Scientist: The target is an XRE family transcriptional regulator from Pandoraea, and the binder is an antibody Fv, numbered sequentially along each chain.

The target sequence is: MTIHHTHQLAILGEILIHSRHAKHLTTAELASHLNRPESFVIEYESGEYRLDLPELVDIADALGIDIVELVNLYQQRIWLSTARS

The starting design is: VH: QVQLVESGGGVVRPGRSLRLSCAASGFTFSDYRMNWVRQAPGKGLEWVAYISLGGSVIYYRDSVKGRFTISRDDSKNTLYLQMNSLRTEDTAVYYCARNVRPEVGRVAAIFIMGVWGLGTTVTVSS VL: DIVMTQSPLSLSVTPGEPASISCRSSQSLQFSKGNYLLDWYLQKPGHSPQLLIYLVSNRFSGVPDRFSGSGSGTEYTLKISRVEAEDVGVYYCMQSVQLPPTFGQGTKLEIK

Co-folded model of the target and the binder:
């Protein structure tokens, strides 16, 4: 599998980190809420683990984020990062 | 010809600071996640800190949080560890380590360390 | 923290004979179904550590095929089918399923 979407995965990870910090959750606490090992949170935040849609929805729910707003924010961040290149 | 070379170690008294550097060559440094690992004299390996691509995600072991700062300068191909408020238990050889780059995007790999530096010795004593 | 316990702590092997090193974790190292975050490192005398096996059973580049890894859950094994003089050193297992990643205490391999 080739490495692609590295930039996009990093942006998604940053959005999710910010949301976790806003809820004052540690990586371990969020992982517990998700019924996943702590490494799941660490790896997707670092942009290494590629989330699928069910996983992203579960994370959004655990963080109290509207999934539609999350997708809109993600698209805005991607647009801004590419519009300057 | 991939190489990692640490420097900045030394002998210091407790409460003092040191800054370790890790110079990278032979690969595209900005493409790799990096770790610091230490080894106390006669002891095993102990993970210290992690830094992501671009430096936006950082993790520390609890015993160094608030005292150590990991950072990277991709324009200089250099990884750093700023060590403040040093304690005798921080005495160790410090290694920088480059992660592997797995091809599978559903594999956890940020702590799989495929290239290690030569190490630099930090001694904290009265 | 997840405690990684290796056995034996020291192993003396006749050249050409097999060796087996065990690693036990205080908790499961499962990341996802069928995937366990357990790696093996070798530190030769006077050298930096080097990666041998990642994700239980994958040999890192340049590692001879006489090294193999297996295991799941909380129990893992590194096997050397025929020990050579260059295999001398300290072997460490490491988990990365939980922060902090933690190493076993090490197993020293020597030649008889």
């Amino acid at each position: 599998m080739t490495i692609h979407h590295t930039h996009q995965l990093a942006i998604l990870g940053e959005i999710l980190i910010h949301s976790r910090h806003a809820k004052h959750l540690t990586t371990a606490e969020l992982a517990s809420h998700l019924n996943r090992p702590e490494s799941f949170v660490i790896e997707y935040e670092s942009g290494e683990y590629r989330l699928d849609l069910p996983e992203l929805v579960d994370i959004a729910d655990a963080l109290g984020i509207d999934i539609v707003e999350l997708v809109n924010l993600y698209q805005q961040r991607i647009w801004l990062s590419t519009a300057r290149s | 010809q991939v190489q990692l070379v640490e420097s900045g170690g030394g002998v210091v008294r407790p409460g003092r600071s040191l800054r370790l550097s890790c110079a990278a060559s032979g690969f595209t440094f900005s493409d790799y996640r990096m770790n610091w690992v230490r080894q106390a004299p006669g002891k095993g390996l102990e993970w210290v800190a992690y830094i992501s691509l671009g430096g936006s995600v950082i993790y520390y072991r609890d015993s160094v949080k608030g005292r150590f700062t990991i950072s990277r300068d991709d324009s200089k191909n250099t990884l750093y560890l700023q060590m403040n408020s040093l304690r005798t238990e921080d005495t160790a050889v410090y290694y920088c380590a480059r992660n592997v780059r797995p091809e599978v995007g559903r594999v956890a790999a940020i702590f799989i360390m495929g290239v290690w530096g030569l190490g630099t010795t930090v001694t904290v004593s009265s | 923290d997840i405690v990684m316990t290796q056995s034996p702590l020291s192993l003396s092997v006749t050249p050409g004979e097999p060796a087996s090193i065990s690693c036990r974790s205080s908790q499961s190292l499962q990341f996802s179904k069928g995937n366990y975050l357990l790696d093996w490192y070798l530190q030769k005398p006077g050298h930096s550590p080097q990666l041998l096996i990642y994700l239980v059973s994958n040999r890192f580049s340049g590692v001879p095929d006489r090294f193999s890894g297996s295991g799941s859950g909380t129990e893992y094994t590194l096997k050397i089918s025929r020990v050579e003089a260059e295999d001398v050193g300290v072997y460490y297992c490491m988990q990365s399923v939980q922060l902090p990643p933690t190493f076993g205490q090490g197993t020293k391999l020597e030649i008889k």

How does it sit?

Colleague: It covers mainly target residues 37 to 55, a helix and its surroundings, rich in acidic side chains. CDR-H3 of VH reaches target Glu43, Glu48, Asp52 and Glu55, while CDR-H2 meets Ile17, Ile42 and Ser46. VL lies against target Pro37 through Phe40. All structures and binding changes here are computational predictions rather than observations.

Scientist: What does mutating VH arginine 106 to phenylalanine do?

Colleague: It is predicted to weaken binding greatly. This CDR-H3 arginine forms salt bridges with target Asp52 and Glu55, and rests against Tyr49 while hydrogen bonding to it. The variant cannot be placed reliably, but a neutral ring cannot pair with those acids, which probably explains the loss.

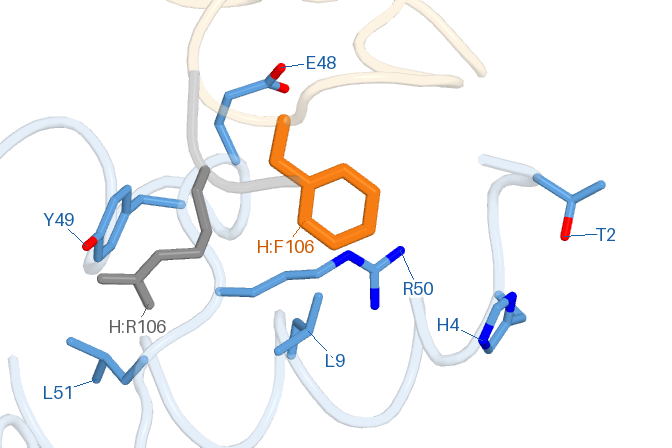
VH arginine 106 to phenylalanine is overlaid on the earlier pose, with the old side chain gray, the new one orange and target residues, including Tyr49 and Arg50, blue. Only one of the repeated predictions is pictured each time, with dashes for its possible hydrogen bonds; the text counts only contacts that most of the models share.

Scientist: And VH alanine 108 to lysine?

Colleague: That is predicted to weaken binding. The alanine sits against target Glu43, so a positive charge might seem suitable. Perhaps there is too little room for a long side chain, though the model offers no dependable structure to check.

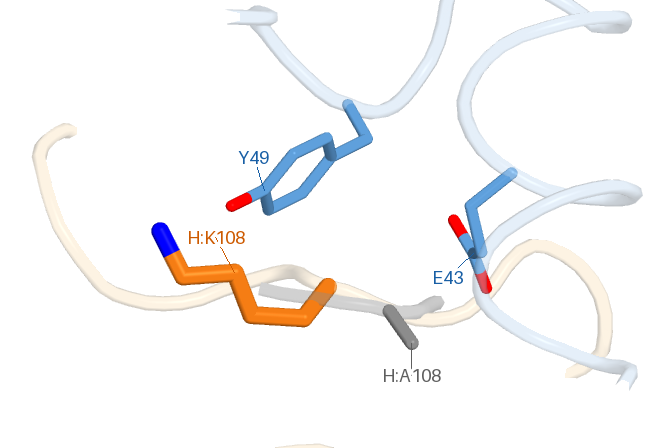
VH alanine 108 to lysine is shown with target Glu43 and Tyr49.

Scientist: What about VH tyrosine 59 to leucine, arginine 106 to glutamate and alanine 108 to arginine together?

Colleague: Binding is predicted to weaken sharply. In the starting design, VH Tyr59 in CDR-H2 touches target Ile42 and makes a hydrogen bond to Glu45, which a leucine side chain cannot. Glutamate at VH 106 would probably repel target Asp52 and Glu55. The new arrangement is uncertain, however, and no single mutation can take the blame.

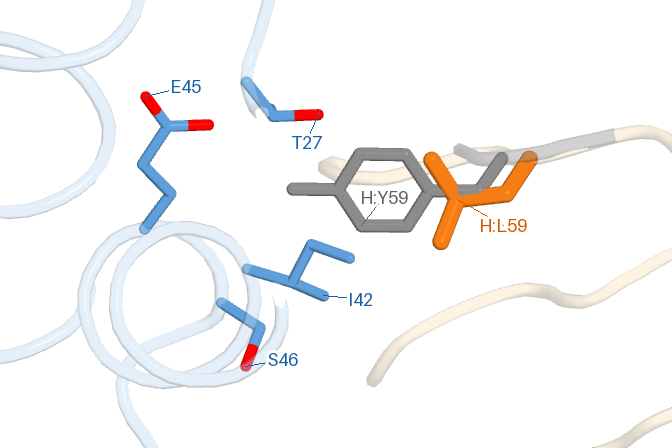
VH tyrosine 59 to leucine appears with target Thr27, Ile42, Glu45 and Ser46.

Scientist: Suppose VH tyrosine 59 to valine and phenylalanine 111 to tryptophan come with VL serine 96 to asparagine?

Colleague: The combination is predicted to weaken binding greatly. Both original VH rings lean on target Ile42, whereas the VL serine only grazes Ser39. Valine may leave a gap and tryptophan may crowd that hydrophobic patch, but the variant's own contacts are unresolved.

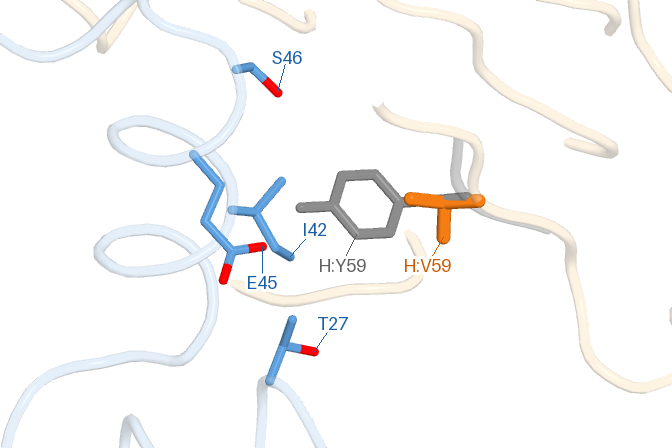
VH tyrosine 59 to valine is superimposed on the earlier pose beside target Thr27, Ile42, Glu45 and Ser46.

Scientist: How do VH valine 57 to tyrosine, alanine 108 to proline and isoleucine 110 to phenylalanine fare?

Colleague: They are predicted to weaken binding by a wide margin. VH Val57 originally meets target Ile17, and VH Ala108 meets Glu43. VH Ile110 nestles among target Ile42, Glu43, Ser46 and Glu48. The added rings may be hard to accommodate, although without a trustworthy structure that is conjecture.

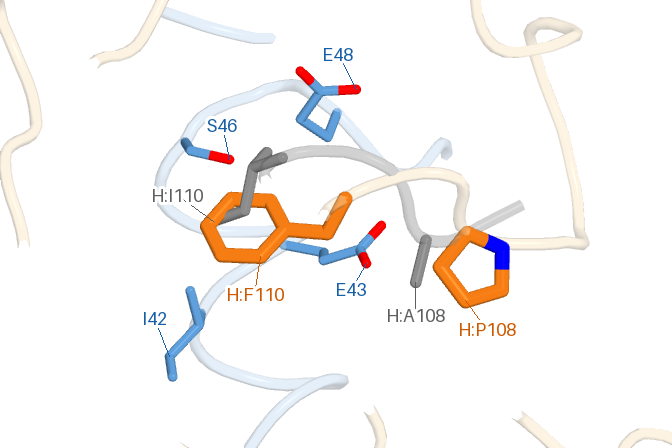
VH isoleucine 110 to phenylalanine and alanine 108 to proline are drawn with target Ile42, Glu43, Ser46 and Glu48.

Scientist: What does VL serine 96 to asparagine do alone?

Colleague: It is predicted to weaken binding, so the starting design remains the current lead. This CDR-L3 serine hardly reaches target Ser39, and the asparagine's placement is unclear, so the contacts supply no reason.

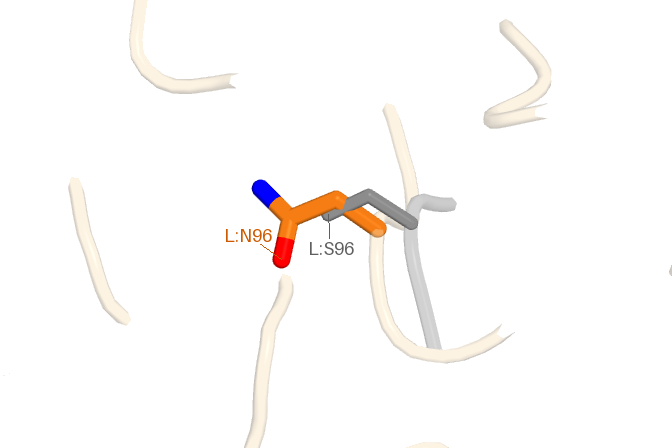
VL serine 96 to asparagine is shown with no target residue near enough to draw.

Scientist: And VL serine 96 to histidine?

Colleague: This mutation is predicted to strengthen binding, and the variant becomes the current lead. Histidine only brushes target Ser39, as serine does, leaving the gain unexplained by direct contact.

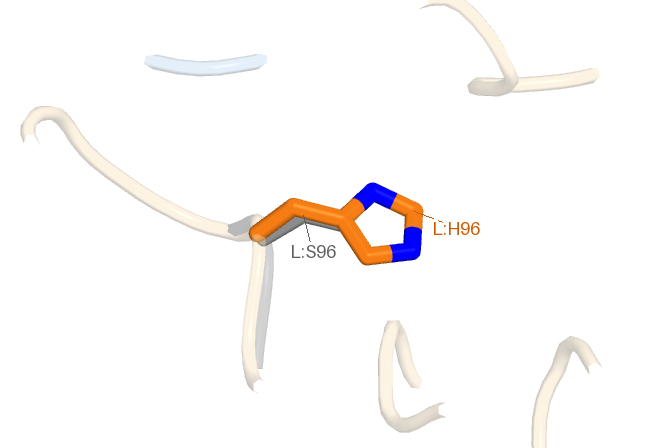
VL serine 96 to histidine appears without target residues, none being within drawing range.

Scientist: On that background, what about VH arginine 33 to serine, valine 104 to threonine and alanine 108 to proline?

Colleague: Together they are predicted to strengthen binding, and all three carry forward. In CDR-H1, VH Arg33 has a salt bridge to target Glu48 and hydrogen bonds to the backbone of Ser46 and Gly47; serine trades these for a hydrogen bond to Glu48. VH 104 goes from skimming target Thr2 to bonding with Arg50 through its own backbone. VH Pro108 keeps the contact with target Glu43 and may stiffen the loop.

Elsewhere, VH Leu53 and Pro102 gain packing against target Glu48 and Ile3 respectively, while VH Tyr50 loses its bond to Ser46, and VH Ala109 and Phe111 lose packing. The benefit cannot be assigned to one mutation.

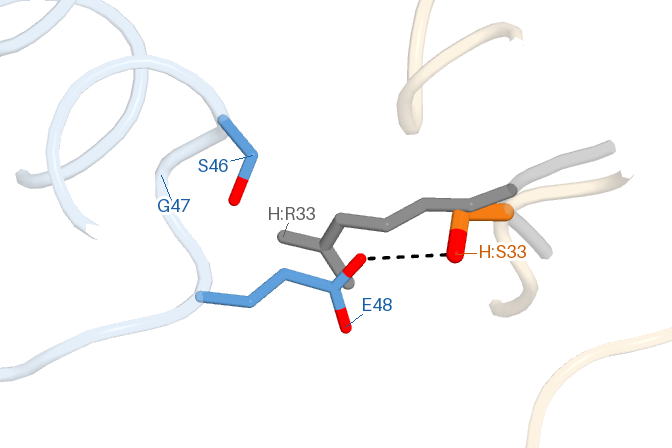
VH arginine 33 to serine is shown beside target Ser46, Gly47 and Glu48.

Scientist: What follows from VH tyrosine 50 to phenylalanine, glycine 105 to aspartate and isoleucine 110 to lysine?

Colleague: Binding is predicted to strengthen, making this variant the current lead. VH Asp105 keeps glycine's backbone hydrogen bond with target Arg50, adds a salt bridge to it, and lies against both Arg50 and Ile3. VH Lys110 gives up packing with target Ile42 and Glu48, but gains a salt bridge to Glu43 and a hydrogen bond to the Gly47 backbone. VH Phe50, like the tyrosine, scarcely meets target Ser46.

Nearby, VH Phe111 regains target Ile42, though VH Ser33, Thr104 and Arg106 lose hydrogen bonds. Better charge pairing plausibly outweighs those losses, but the mutations share the credit.

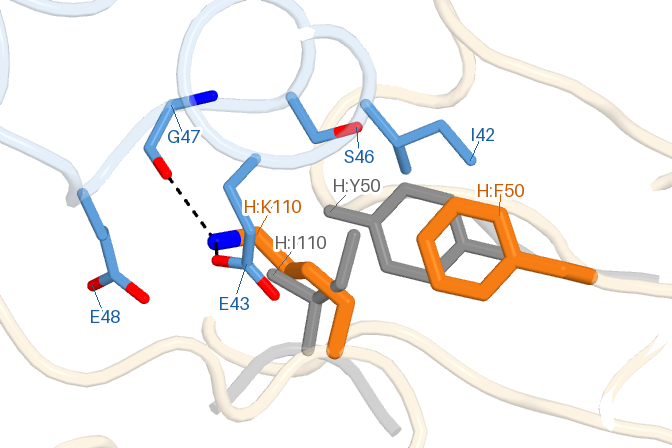
VH isoleucine 110 to lysine and tyrosine 50 to phenylalanine appear with target residues including Glu43, Ser46 and Gly47.

Scientist: How about VL valine 97 to leucine?

Colleague: It is predicted to weaken binding greatly. Both residues rest on target Pro37 and use their backbone to hydrogen bond with Ser39, and VL Gln98 even gains contact with target Glu38. The contacts do not account for this result. Possibly valine's shorter, beta-branched shape suits CDR-L3 better.

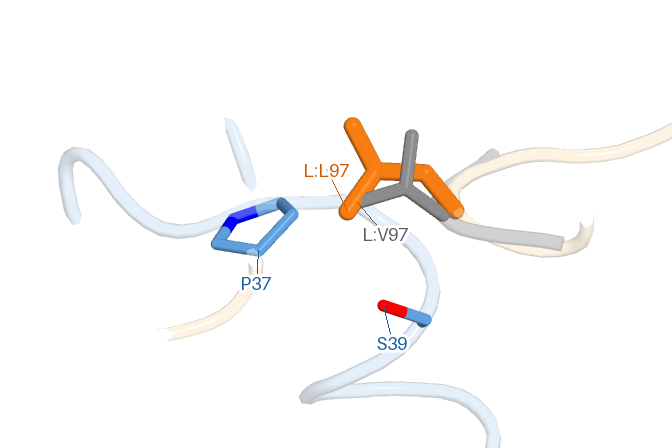
VL valine 97 to leucine is drawn with target Pro37 and Ser39.

Scientist: And VH lysine 110 to phenylalanine?

Colleague: Binding is predicted to weaken steeply. The ring lies against target Ile42, Glu43, Ser46 and Glu48, and the backbone bond to Glu43 survives. However, the salt bridge to Glu43 and the hydrogen bond to Gly47 disappear. This suggests that broader hydrophobic contact cannot replace lysine's interactions in this polar spot.

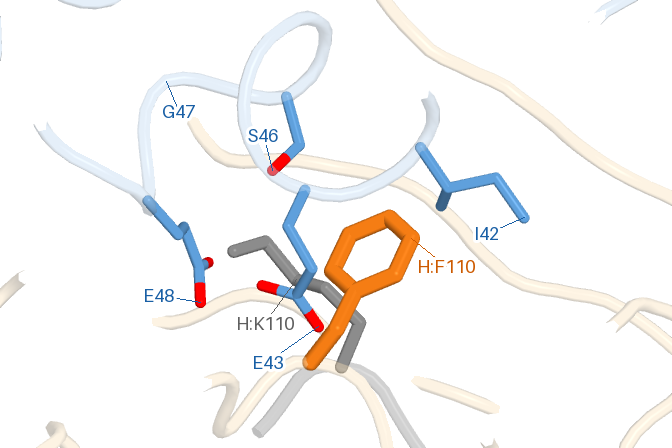
VH lysine 110 to phenylalanine is shown among target Ile42, Glu43, Ser46, Gly47 and Glu48.

Scientist: What does VL glutamine 30 to tryptophan do?

Colleague: It is predicted to leave binding about the same, and it is not kept. Either residue at this CDR-L1 position only skims target Pro37, so the larger ring apparently finds little to engage.

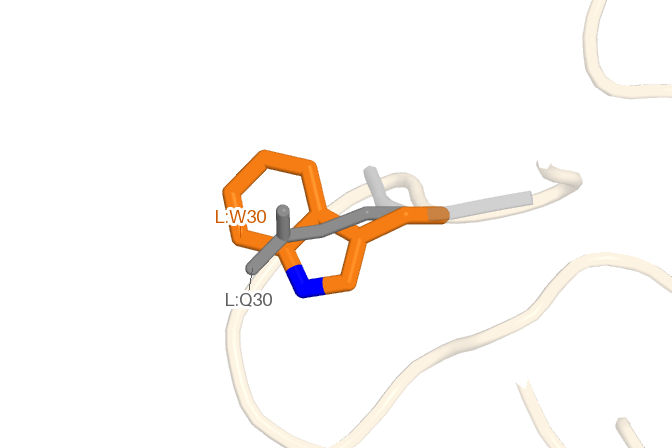
VL glutamine 30 to tryptophan appears with no target residue close enough to include.

Scientist: And VH threonine 104 to leucine?

Colleague: That mutation is predicted to weaken binding. Threonine lightly touches target Ile3 and Glu48, while leucine has no consistent partner. Its neighbor, VH Asp105, loses its packing with target Ile3 and Arg50 and its backbone bond to Arg50. The cost may therefore come indirectly, through a shifted loop.

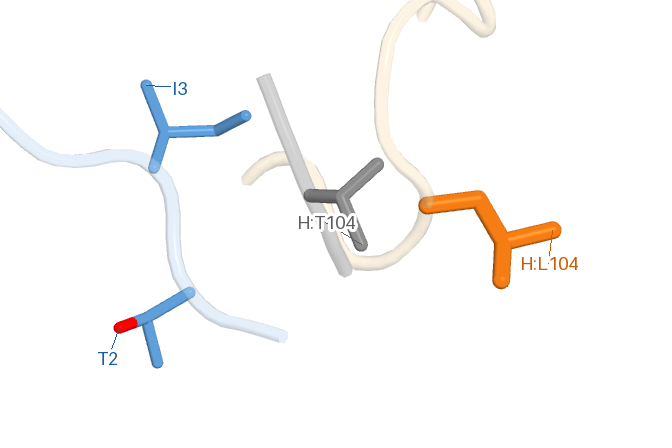
VH threonine 104 to leucine is drawn with target Thr2 and Ile3.

Scientist: What about VH proline 102 to isoleucine, glutamate 103 to lysine and lysine 110 to tryptophan?

Colleague: These are predicted to weaken binding severely. In the current lead, VH Pro102 rests on target Ile3, VH Glu103 grazes Met1, and VH Lys110 pairs with Glu43. Tryptophan cannot supply that charge, a plausible contributor, but the variant has no reliable placement and the effects cannot be separated.

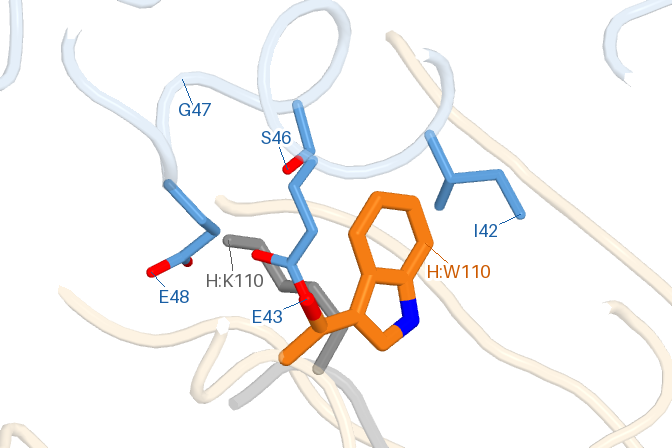
VH lysine 110 to tryptophan appears with target Ile42, Glu43, Ser46, Gly47 and Glu48.

Scientist: How do VH valine 57 to asparagine, aspartate 105 to glutamate and valine 107 to threonine fare?

Colleague: Predicted binding is essentially unchanged, so the current lead stays. VH 57 exchanges packing against target Ser46 for a hydrogen bond to it, and also meets Ile17. VH Glu105 preserves aspartate's contacts and adds a bond to the target His4 backbone. VH 107 still hardly reaches target Glu43 and Tyr49. Meanwhile, VH Arg106 loses its salt bridge to target Asp52, perhaps offsetting the gains.

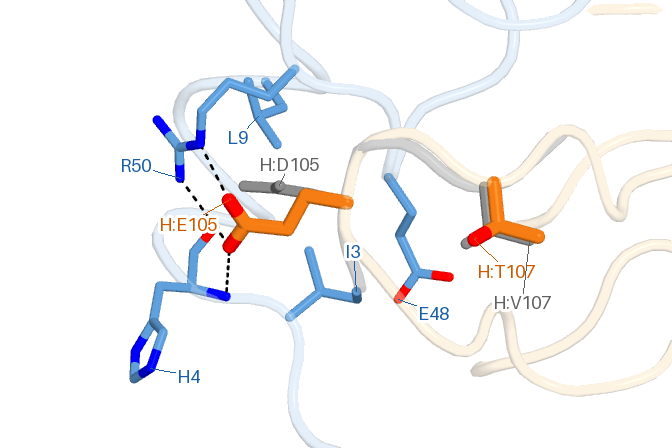
VH aspartate 105 to glutamate and valine 107 to threonine are shown with target residues including Ile3, His4 and Arg50.

Scientist: Which design comes out best overall?

Colleague: The one carrying VL His96 with VH Ser33, Phe50, Thr104, Asp105, Pro108 and Lys110. Together these mutations are predicted to strengthen binding greatly over the start, and the interface is modelled with confidence.

Its sequence is: VH: QVQLVESGGGVVRPGRSLRLSCAASGFTFSDYSMNWVRQAPGKGLEWVAFISLGGSVIYYRDSVKGRFTISRDDSKNTLYLQMNSLRTEDTAVYYCARNVRPETDRVPAKFIMGVWGLGTTVTVSS VL: DIVMTQSPLSLSVTPGEPASISCRSSQSLQFSKGNYLLDWYLQKPGHSPQLLIYLVSNRFSGVPDRFSGSGSGTEYTLKISRVEAEDVGVYYCMQHVQLPPTFGQGTKLEIK

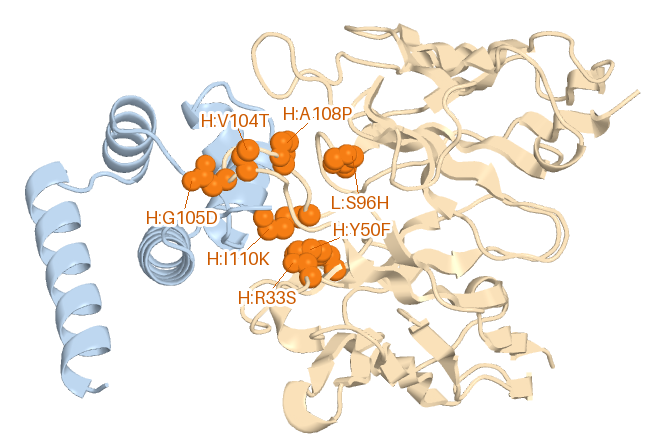
The whole final complex shows the target in pale blue and the binder in pale orange, with side chains that differ from the start as orange spheres.

Scientist: So what does this target want from a binder?

Colleague: The predictions favor a CDR-H3 with complementary charges: VH Arg101 for target Glu48, VH Arg106 for Asp52 and Glu55, VH Lys110 for Glu43, and an acid at VH 105 for Arg50. Around these, they favor hydrophobic cover of target Ile42 by VH Tyr59, VH Phe111 and VL Leu99, with VL Phe31 on target Phe40 and Tyr49. Compact residues suit VH 108 and VL 97, and histidine is preferred at VL 96 for unclear reasons.

They argue against phenylalanine at VH 106, aromatic rings at VH 110, lysine at VH 108, asparagine at VL 96, and leucine at VH 104 or VL 97. A positive charge appears to help only where it can reach its acidic partner and fit.